Interviewer: The target is an HTH LytTR-type domain-containing protein from Runella sp., possibly just one domain of it.

Target sequence: MIALTQPNLPAFTQLSLLGGHVRIDFCDIVFIEGQGNYTKFHTREGQRILTSKSLSFYRETLPAEFLRVHKSYFVNSLFIKALDKEVVLLTNEVSIPVSRRRRREIKLQTSLQKI

Starting nanobody: QVQLQESGGGLVQAGGSLRLSCAASGRVNKIFAMGWFRKAPGKEREFVAAIRLLVGETYYADSVKGRFAFSRDNAKNTVYLQMNSLKPEDTAVYYCVARGNLEGSYRREDKYDYWGQGTQVTVSS

Backbone model:
Amino acid sequence: MIALTQPNLPAFTQLSLLGGHVRIDFCDIVFIEGQGNYTKFHTREGQRILTSKSLSFYRETLPAEFLRVHKSYFVNSLFIKALDKEVVLLTNEVSIPVSRRRRREIKLQTSLQKI
Amino acid sequence: QVQLQESGGGLVQAGGSLRLSCAASGRVNKIFAMGWFRKAPGKEREFVAAIRLLVGETYYADSVKGRFAFSRDNAKNTVYLQMNSLKPEDTAVYYCVARGNLEGSYRREDKYDYWGQGTQVTVSS
Repeated sequence: MIALTQPNLPAFTQLSLLGGHVRIDFCDIVFIEGQGNYTKFHTREGQRILTSKSLSFYRETLPAEFLRVHKSYFVNSLFIKALDKEVVLLTNEVSIPVSRRRRREIKLQTSLQKI
Repeated sequence: QVQLQESGGGLVQAGGSLRLSCAASGRVNKIFAMGWFRKAPGKEREFVAAIRLLVGETYYADSVKGRFAFSRDNAKNTVYLQMNSLKPEDTAVYYCVARGNLEGSYRREDKYDYWGQGTQVTVSS
């Protein structure tokens, strides 16, 4: 019997969801939305994956490219098309609100990744 | 929170090849970049190479460009440094490094929070 991988262990490039039944590349996640006690993952292909963990649970599992732009959102900086005063526009044409107190940090972080 | 284990060092004749491995464990999802520094006797520690994990961009010191190349096995949380056309000047202890922060050059050793124990590479004439 070949030994199986450990689906709940952290990985370089993948997030394991739903007890390991769903694995998704971080590069395929466009943004992440908190909805009460649930978190919704929005993928590049338009899939939406709902989990029973709050958004804050995922803070410790996401790589640095994921920016907390608002109390209810992480965005994958790889998919940022433009940063406006109060929104970040994503490549899938979704606009995500940016909280006032997070704006300065997000401007810095996007600048560092572009250069 | 991140542990790095190097392997693959050894003795090789000039012109030969070695492949270094660095396996990461712990909070590997928080690693922004991994890389290698080396320390030769009588020299300061120097940057060798780095890889930005999520997008796969690679950076090399001029002295190793075209001879050294990254590859990786994401299922094993492991990066590899293929070292070809080795020269006696490549003799050093090679340290795997990792950083979680985005700030500063990949060449700055003070930006890397996690260091392996080192693996000896010796290139004989």

Designer: All structures and binding effects here are computed estimates that still await experimental confirmation.

Interviewer: Numbering sequentially along each chain, the binder's Arg52 in CDR2 forms a salt bridge with the target's Glu65 and a hydrogen bond to its Gln113. If the starting design acquires R52L, which way does predicted binding move?

Designer: Sharply downward, with no reliable bound structure. Leucine offers neither charge nor side-chain hydrogen bonds, which probably explains the loss.

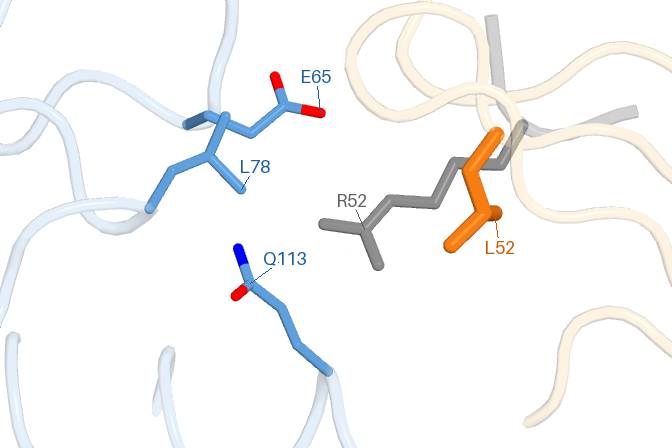
R52L near target Glu65, Leu78 and Gln113, with the old side chain gray, the new one orange and target residues blue. Dashes in these pictures mark polar contacts in a single prediction; only those that persist from model to model count as bonds in the text.

Interviewer: If R52F replaces that same arginine, would binding suffer?

Designer: Yes, badly, the prediction says, and the binder's placement is uncertain. An aromatic ring supplies bulk, but apparently cannot stand in for a positive charge beside the target's Glu65.

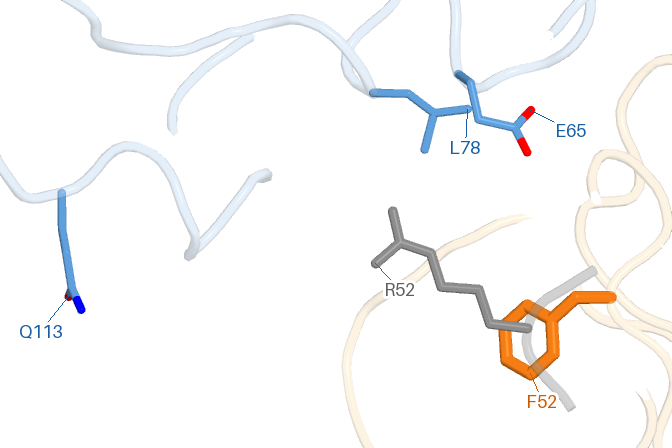
R52F with target Glu65, Leu78 and Gln113.

Interviewer: In CDR1, the binder's Arg27 pairs with the target's Glu60. Binder Asn29 touches target Pro10, Phe26 and Thr61 and hydrogen-bonds to the backbone of Glu60 and Thr61, while binder Phe32 rests against target Glu65. Is binding lost with R27K+N29L+F32Y?

Designer: Yes, predicted binding declines steeply, and no trustworthy complex emerges. Leucine cannot reproduce the asparagine's side-chain hydrogen bonding, but these edits arrive together, so none can be singled out.

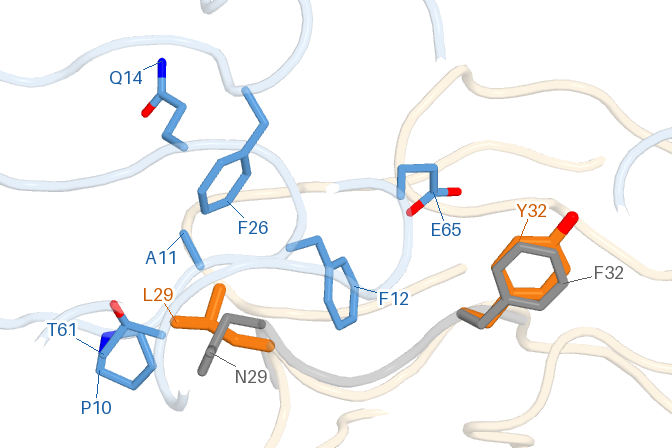
N29L and F32Y with target Pro10, Ala11, Phe12, Gln14, Phe26, Thr61 and Glu65.

Interviewer: The binder's Val55 in CDR2 leans on the target's Leu78. Does V55F make this a weaker binder?

Designer: Yes, much weaker in the prediction, with no dependable docking. Both side chains are hydrophobic, so the ring may simply be too large here.

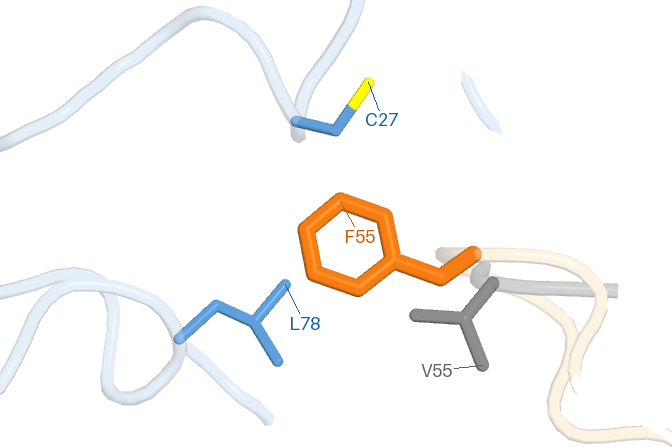
V55F with target Cys27 and Leu78.

Interviewer: The binder's Val28 in CDR1 nestles against the target's Pro10, Ala11 and Phe12. Is V28A expected to increase affinity?

Designer: No, a large decrease is expected, and the binding geometry is left unresolved. Alanine probably leaves too little surface to meet that nonpolar target loop.

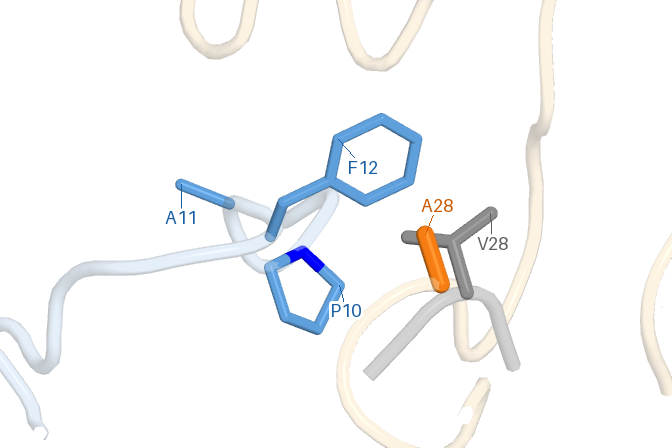
V28A with target Pro10, Ala11 and Phe12.

Interviewer: Alongside Val28, the binder's Gly26 grazes the target's Pro10, and its Leu53 in CDR2 meets the target's Phe12. Where would G26L+V28E+L53Y send binding?

Designer: Far downward, most likely, with no credible arrangement of the pair. A charge against a nonpolar loop could be costly, as could losing glycine's flexibility or crowding the target's Phe12. This step cannot separate those possibilities.

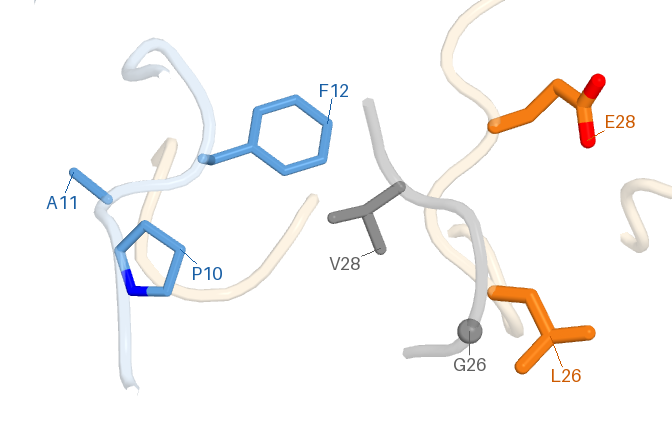
V28E and G26L with target Pro10, Ala11 and Phe12.

Interviewer: V28L puts a larger hydrophobic side chain against that same target loop. Would binding suffer?

Designer: Yes, a severe loss is predicted, again without a settled complex. Since both alanine and leucine fare poorly, I infer that the site favors valine's particular size and branching next to the backbone.

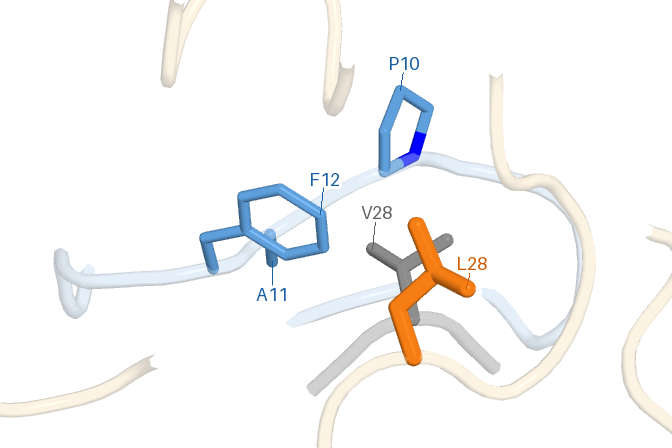
V28L with target Pro10, Ala11 and Phe12.

Interviewer: Back at the binder's Arg52, partner of the target's Glu65 and Gln113, is binding lost with R52V?

Designer: Yes, predicted binding falls heavily, and the binder cannot be placed reliably. Hydrophobic replacements of different sizes all do badly, suggesting that arginine's charge and hydrogen bonding matter. The starting design remains the running best.

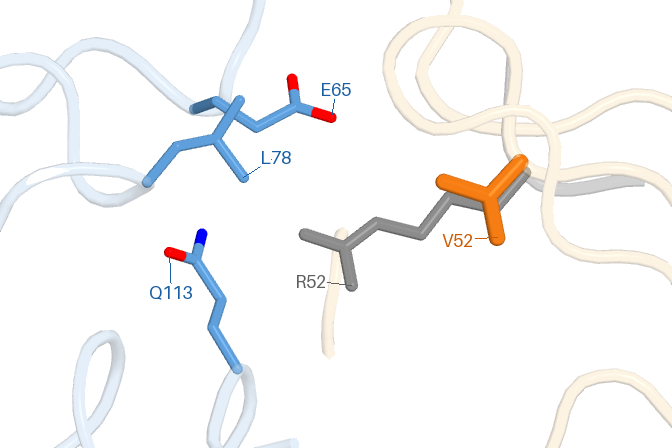
R52V with target Glu65, Leu78 and Gln113.

Interviewer: The binder's Asn29 touches the target's Pro10, Phe26 and Thr61 and bonds to the backbone of Glu60 and Thr61. Does N29T alone weaken binding?

Designer: No, binding is predicted to be stronger, and this becomes the running best. Thr29 keeps the contacts with target Phe26 and Thr61 and the bond to Thr61's backbone. It gives up Pro10 and the Glu60 bond, and binder Val28 loses target Ala11, so the contacts don't explain the gain. Perhaps a compact side chain with both a hydroxyl and a methyl suits this partly polar spot.

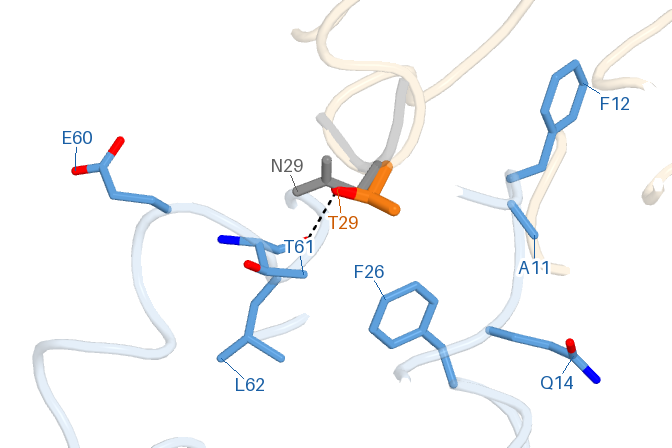
N29T with target Ala11, Phe12, Gln14, Phe26, Glu60, Thr61 and Leu62.

Interviewer: Besides Thr29 at the target's Phe26 and Thr61, the binder has Leu54 in CDR2 against target Phe26, Cys27, Glu65 and Leu78, and Leu102 in CDR3 against target Ala64 and Gln113. Is T29S+L54F+L102Y expected to increase affinity?

Designer: No, a large drop is expected, with the bound structure in doubt. The lost methyl or either added ring could disturb the fit, but their effects are entangled.

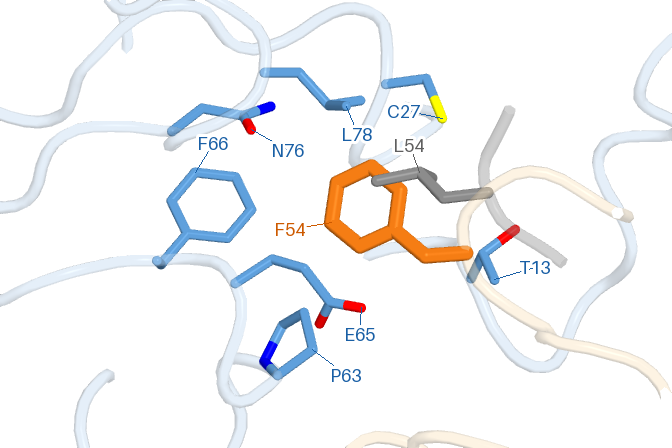
L54F with target Thr13, Cys27, Pro63, Glu65, Phe66, Asn76 and Leu78.

Interviewer: The binder's Gly104 in CDR3 has no consistent contact with the target. If the running best acquires G104S, which way does binding move?

Designer: Probably nowhere, as the prediction stays about flat. Ser104 touches target Lys114, and binder Leu102 picks up target Leu112, but these contacts seem to add little. The running best is unchanged.

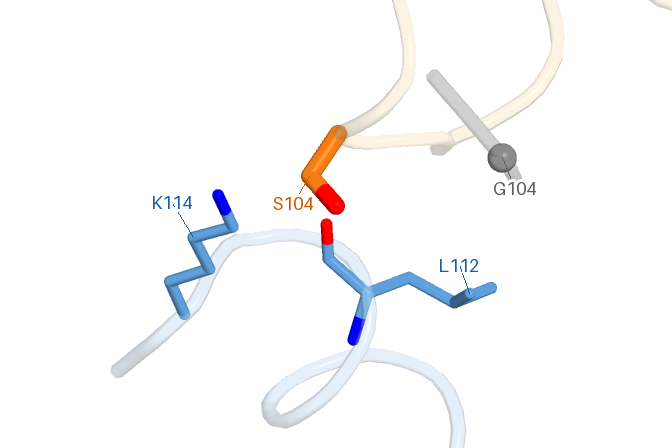
G104S with target Leu112 and Lys114, with the old binder laid onto the new pose.

Interviewer: The binder's Asn101, also in CDR3, likewise makes no lasting contact. Would binding suffer with N101A?

Designer: No, it is predicted to hold about steady. Alanine finds no regular partner either, so this side chain probably contributes little directly. The edit is not kept at this step.

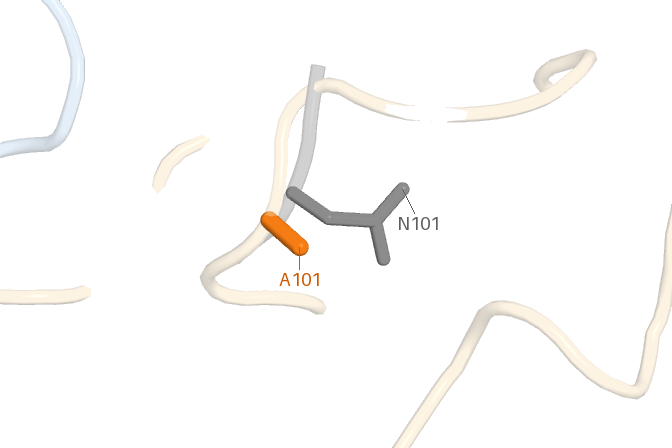
N101A, with no target residue close enough to be drawn.

Interviewer: The binder's Met34 in CDR1 touches the target's Phe12, while its Asn101 and Gly104 have no regular partners. Is binding lost with M34I+N101A+G104S?

Designer: No, a gain is predicted, and all three edits enter the running best. Ile34 stays against target Phe12, while Ala101 and Ser104 brush target Ala64 and Leu112, respectively. Binder Val28 regains target Ala11, and binder Leu102 adds target Leu112. The CDR3 edits were each neutral alone, which makes isoleucine's stiffer hydrophobic shape a plausible contributor. But M34I is never tried alone, so the credit belongs to the combination.

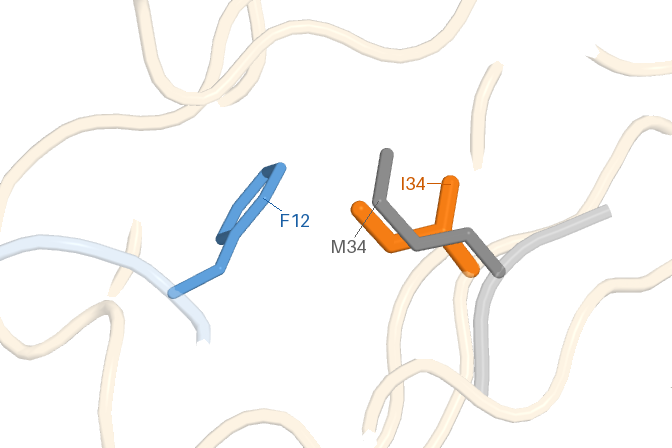
M34I with target Phe12.

Interviewer: The binder's Thr29 still touches the target's Phe26 and Thr61 and bonds to Thr61's backbone. Does T29F make a weaker binder?

Designer: Yes, far weaker by prediction. The ring reaches target Pro10, Phe26 and Thr61, but the hydrogen bond disappears. Binder Val28 also loses target Pro10, and binder Lys30 loses its packing against target Glu60 and Thr61. The ring likely displaces its neighbors as well as removing a polar anchor.

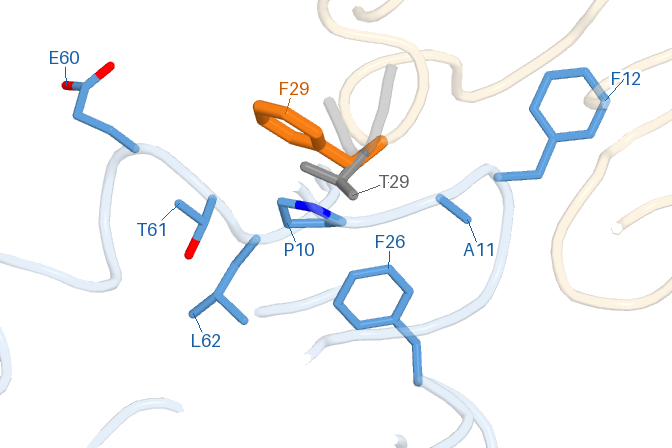
T29F with target Pro10, Ala11, Phe12, Phe26, Glu60, Thr61 and Leu62.

Interviewer: The binder's Phe32 lies against the target's Glu65. Is F32R expected to increase affinity?

Designer: No, a steep decrease is expected, and no convincing complex forms. A nearby opposite charge does not guarantee a useful salt bridge. The target's Glu65 already pairs with binder Arg52, and the phenylalanine ring may help shape the binder's loops.

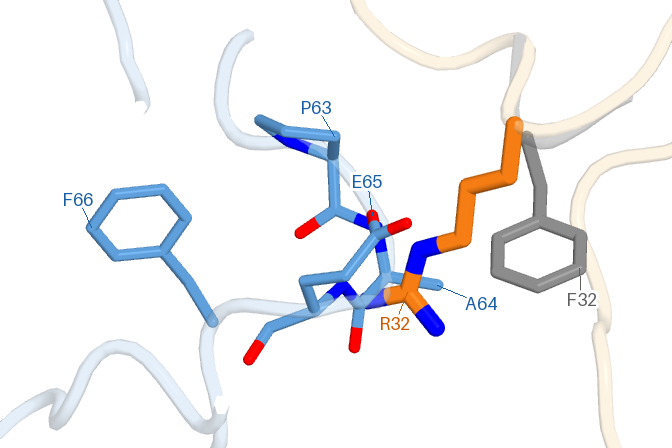
F32R with target Pro63, Ala64, Glu65 and Phe66, with the variant laid onto the earlier design's pose.

Interviewer: In the running best, Ile31 of CDR1 sits against the target's Phe12. Where would I31L take binding?

Designer: Downward, most likely. Leu31 only skims target Phe12 and Pro63, and binder Lys30 loses its packing against target Leu62. The two side chains are isomers, so branching probably decides the fit.

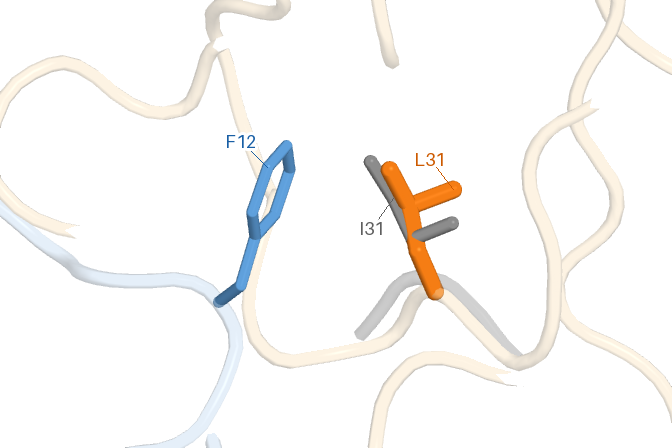
I31L with target Phe12.

Interviewer: The binder's Leu102 now meets the target's Ala64, Gln109, Leu112 and Gln113. Would binding suffer with L102W?

Designer: Yes, it is predicted to suffer. Tryptophan keeps those partners, adds target Glu65 and Leu67, and hydrogen-bonds to Ala64's backbone, while binder Leu54 gains target Thr13. The contacts don't account for the decline, though accommodating so large a ring might cause strain.

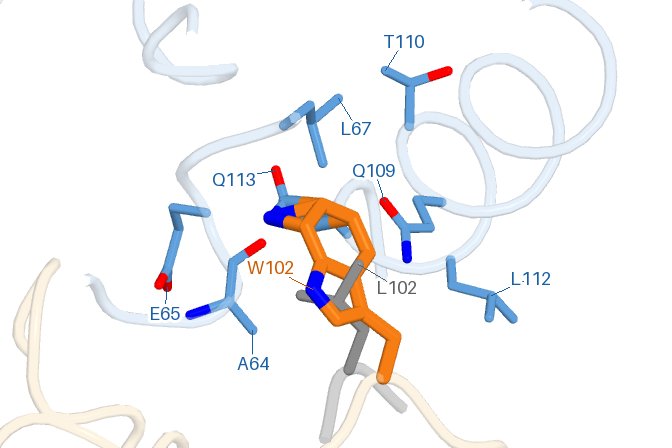
L102W with target Ala64, Glu65, Leu67, Gln109, Thr110, Leu112 and Gln113.

Interviewer: The binder's Tyr106 in CDR3 has no stable hold on the target. Is binding lost with Y106L?

Designer: No, predicted binding improves, and the edit joins the running best. Leu106 settles against the target's terminal Ile115, as do the binder's Arg52 and Tyr59. Arg52 also gains a hydrogen bond to the backbone of target Gln113. The smaller, nonpolar leucine may make room for the target's tail to tuck in.

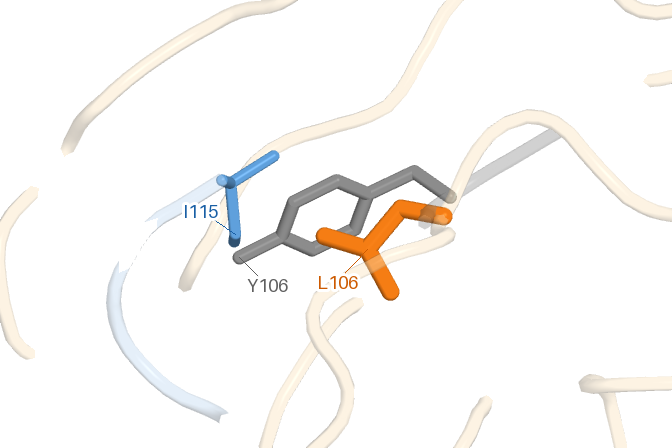
Y106L with target Ile115.

Interviewer: The binder's Leu54 now contacts the target's Phe26, Cys27 and Glu65. Does L54V weaken binding?

Designer: Yes, weaker binding is predicted. Valine keeps those partners and adds target Pro63, and binder Asn74 gains target Phe12 and Thr13. However, binder Ala24 and Ile34 lose target Phe12, and binder Arg52 loses its bond to the backbone of target Gln113. The shorter side chain seems to shift how the whole binder sits.

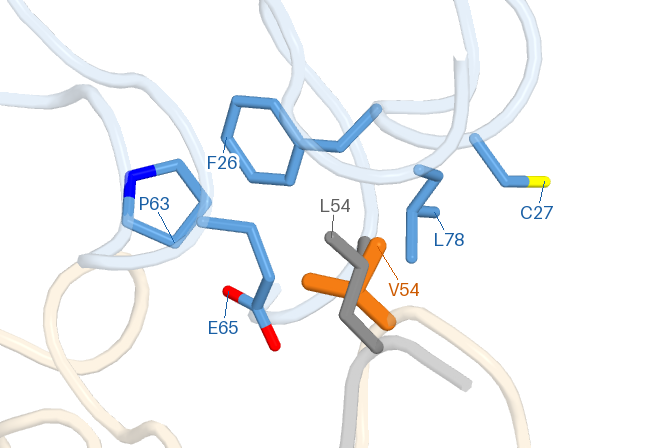
L54V with target Phe26, Cys27, Pro63, Glu65 and Leu78.

Interviewer: Which design comes out best overall?

Designer: The one carrying N29T+M34I+N101A+G104S+Y106L. Its predicted binding is far better than the start's, and its interface is modelled with confidence.

Final nanobody: QVQLQESGGGLVQAGGSLRLSCAASGRVTKIFAIGWFRKAPGKEREFVAAIRLLVGETYYADSVKGRFAFSRDNAKNTVYLQMNSLKPEDTAVYYCVARGALESSLRREDKYDYWGQGTQVTVSS

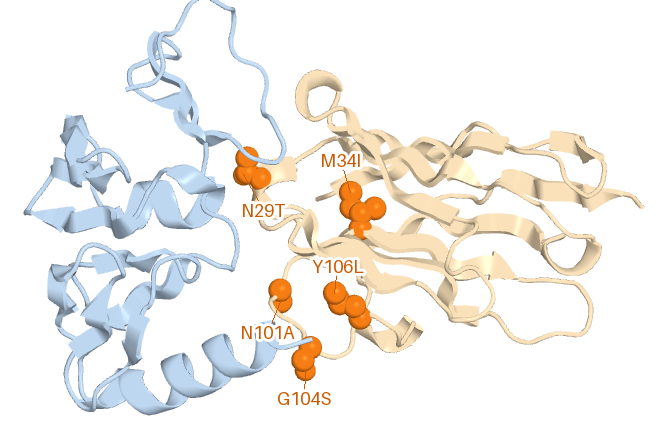
The whole final complex, with the target pale blue, the binder pale orange and side chains that differ from the start as orange spheres.

Interviewer: What does this target want from a binder?

Designer: The predictions favor a closely fitted nonpolar cradle for the target's Phe12, built from binder Ala24, Val28, Ile31, Ile34, Leu53 and Val79, with framework Asn77 bonding to the backbone of target Pro10 and Phe12. Valine at 28 and isoleucine at 31 do better than even their close relatives.

Around the target's Arg59 to Glu65, they favor polar anchors. Binder Thr29 is small and bonds to Thr61's backbone, and binder Arg52 links Glu65 with Gln113. Binder Arg27 pairs with Glu60 and binder Lys30 bonds to the target's backbone, though neither is tested alone.

Elsewhere they prefer modest hydrophobic side chains: binder Leu54 against target Phe26 and Cys27, Val55 against Leu78, Leu102 against Ala64 and Leu112, and Leu106 against Ile115. Binder Glu103 and Ser104 add backbone hydrogen bonds to target Leu112.

They disfavor hydrophobic replacements for the binder's Arg52, arginine in place of its Phe32, shortening its Leu54, and large rings at binder positions 29, 55 and 102. Throughout, fit appears to matter more than simply touching more of the target.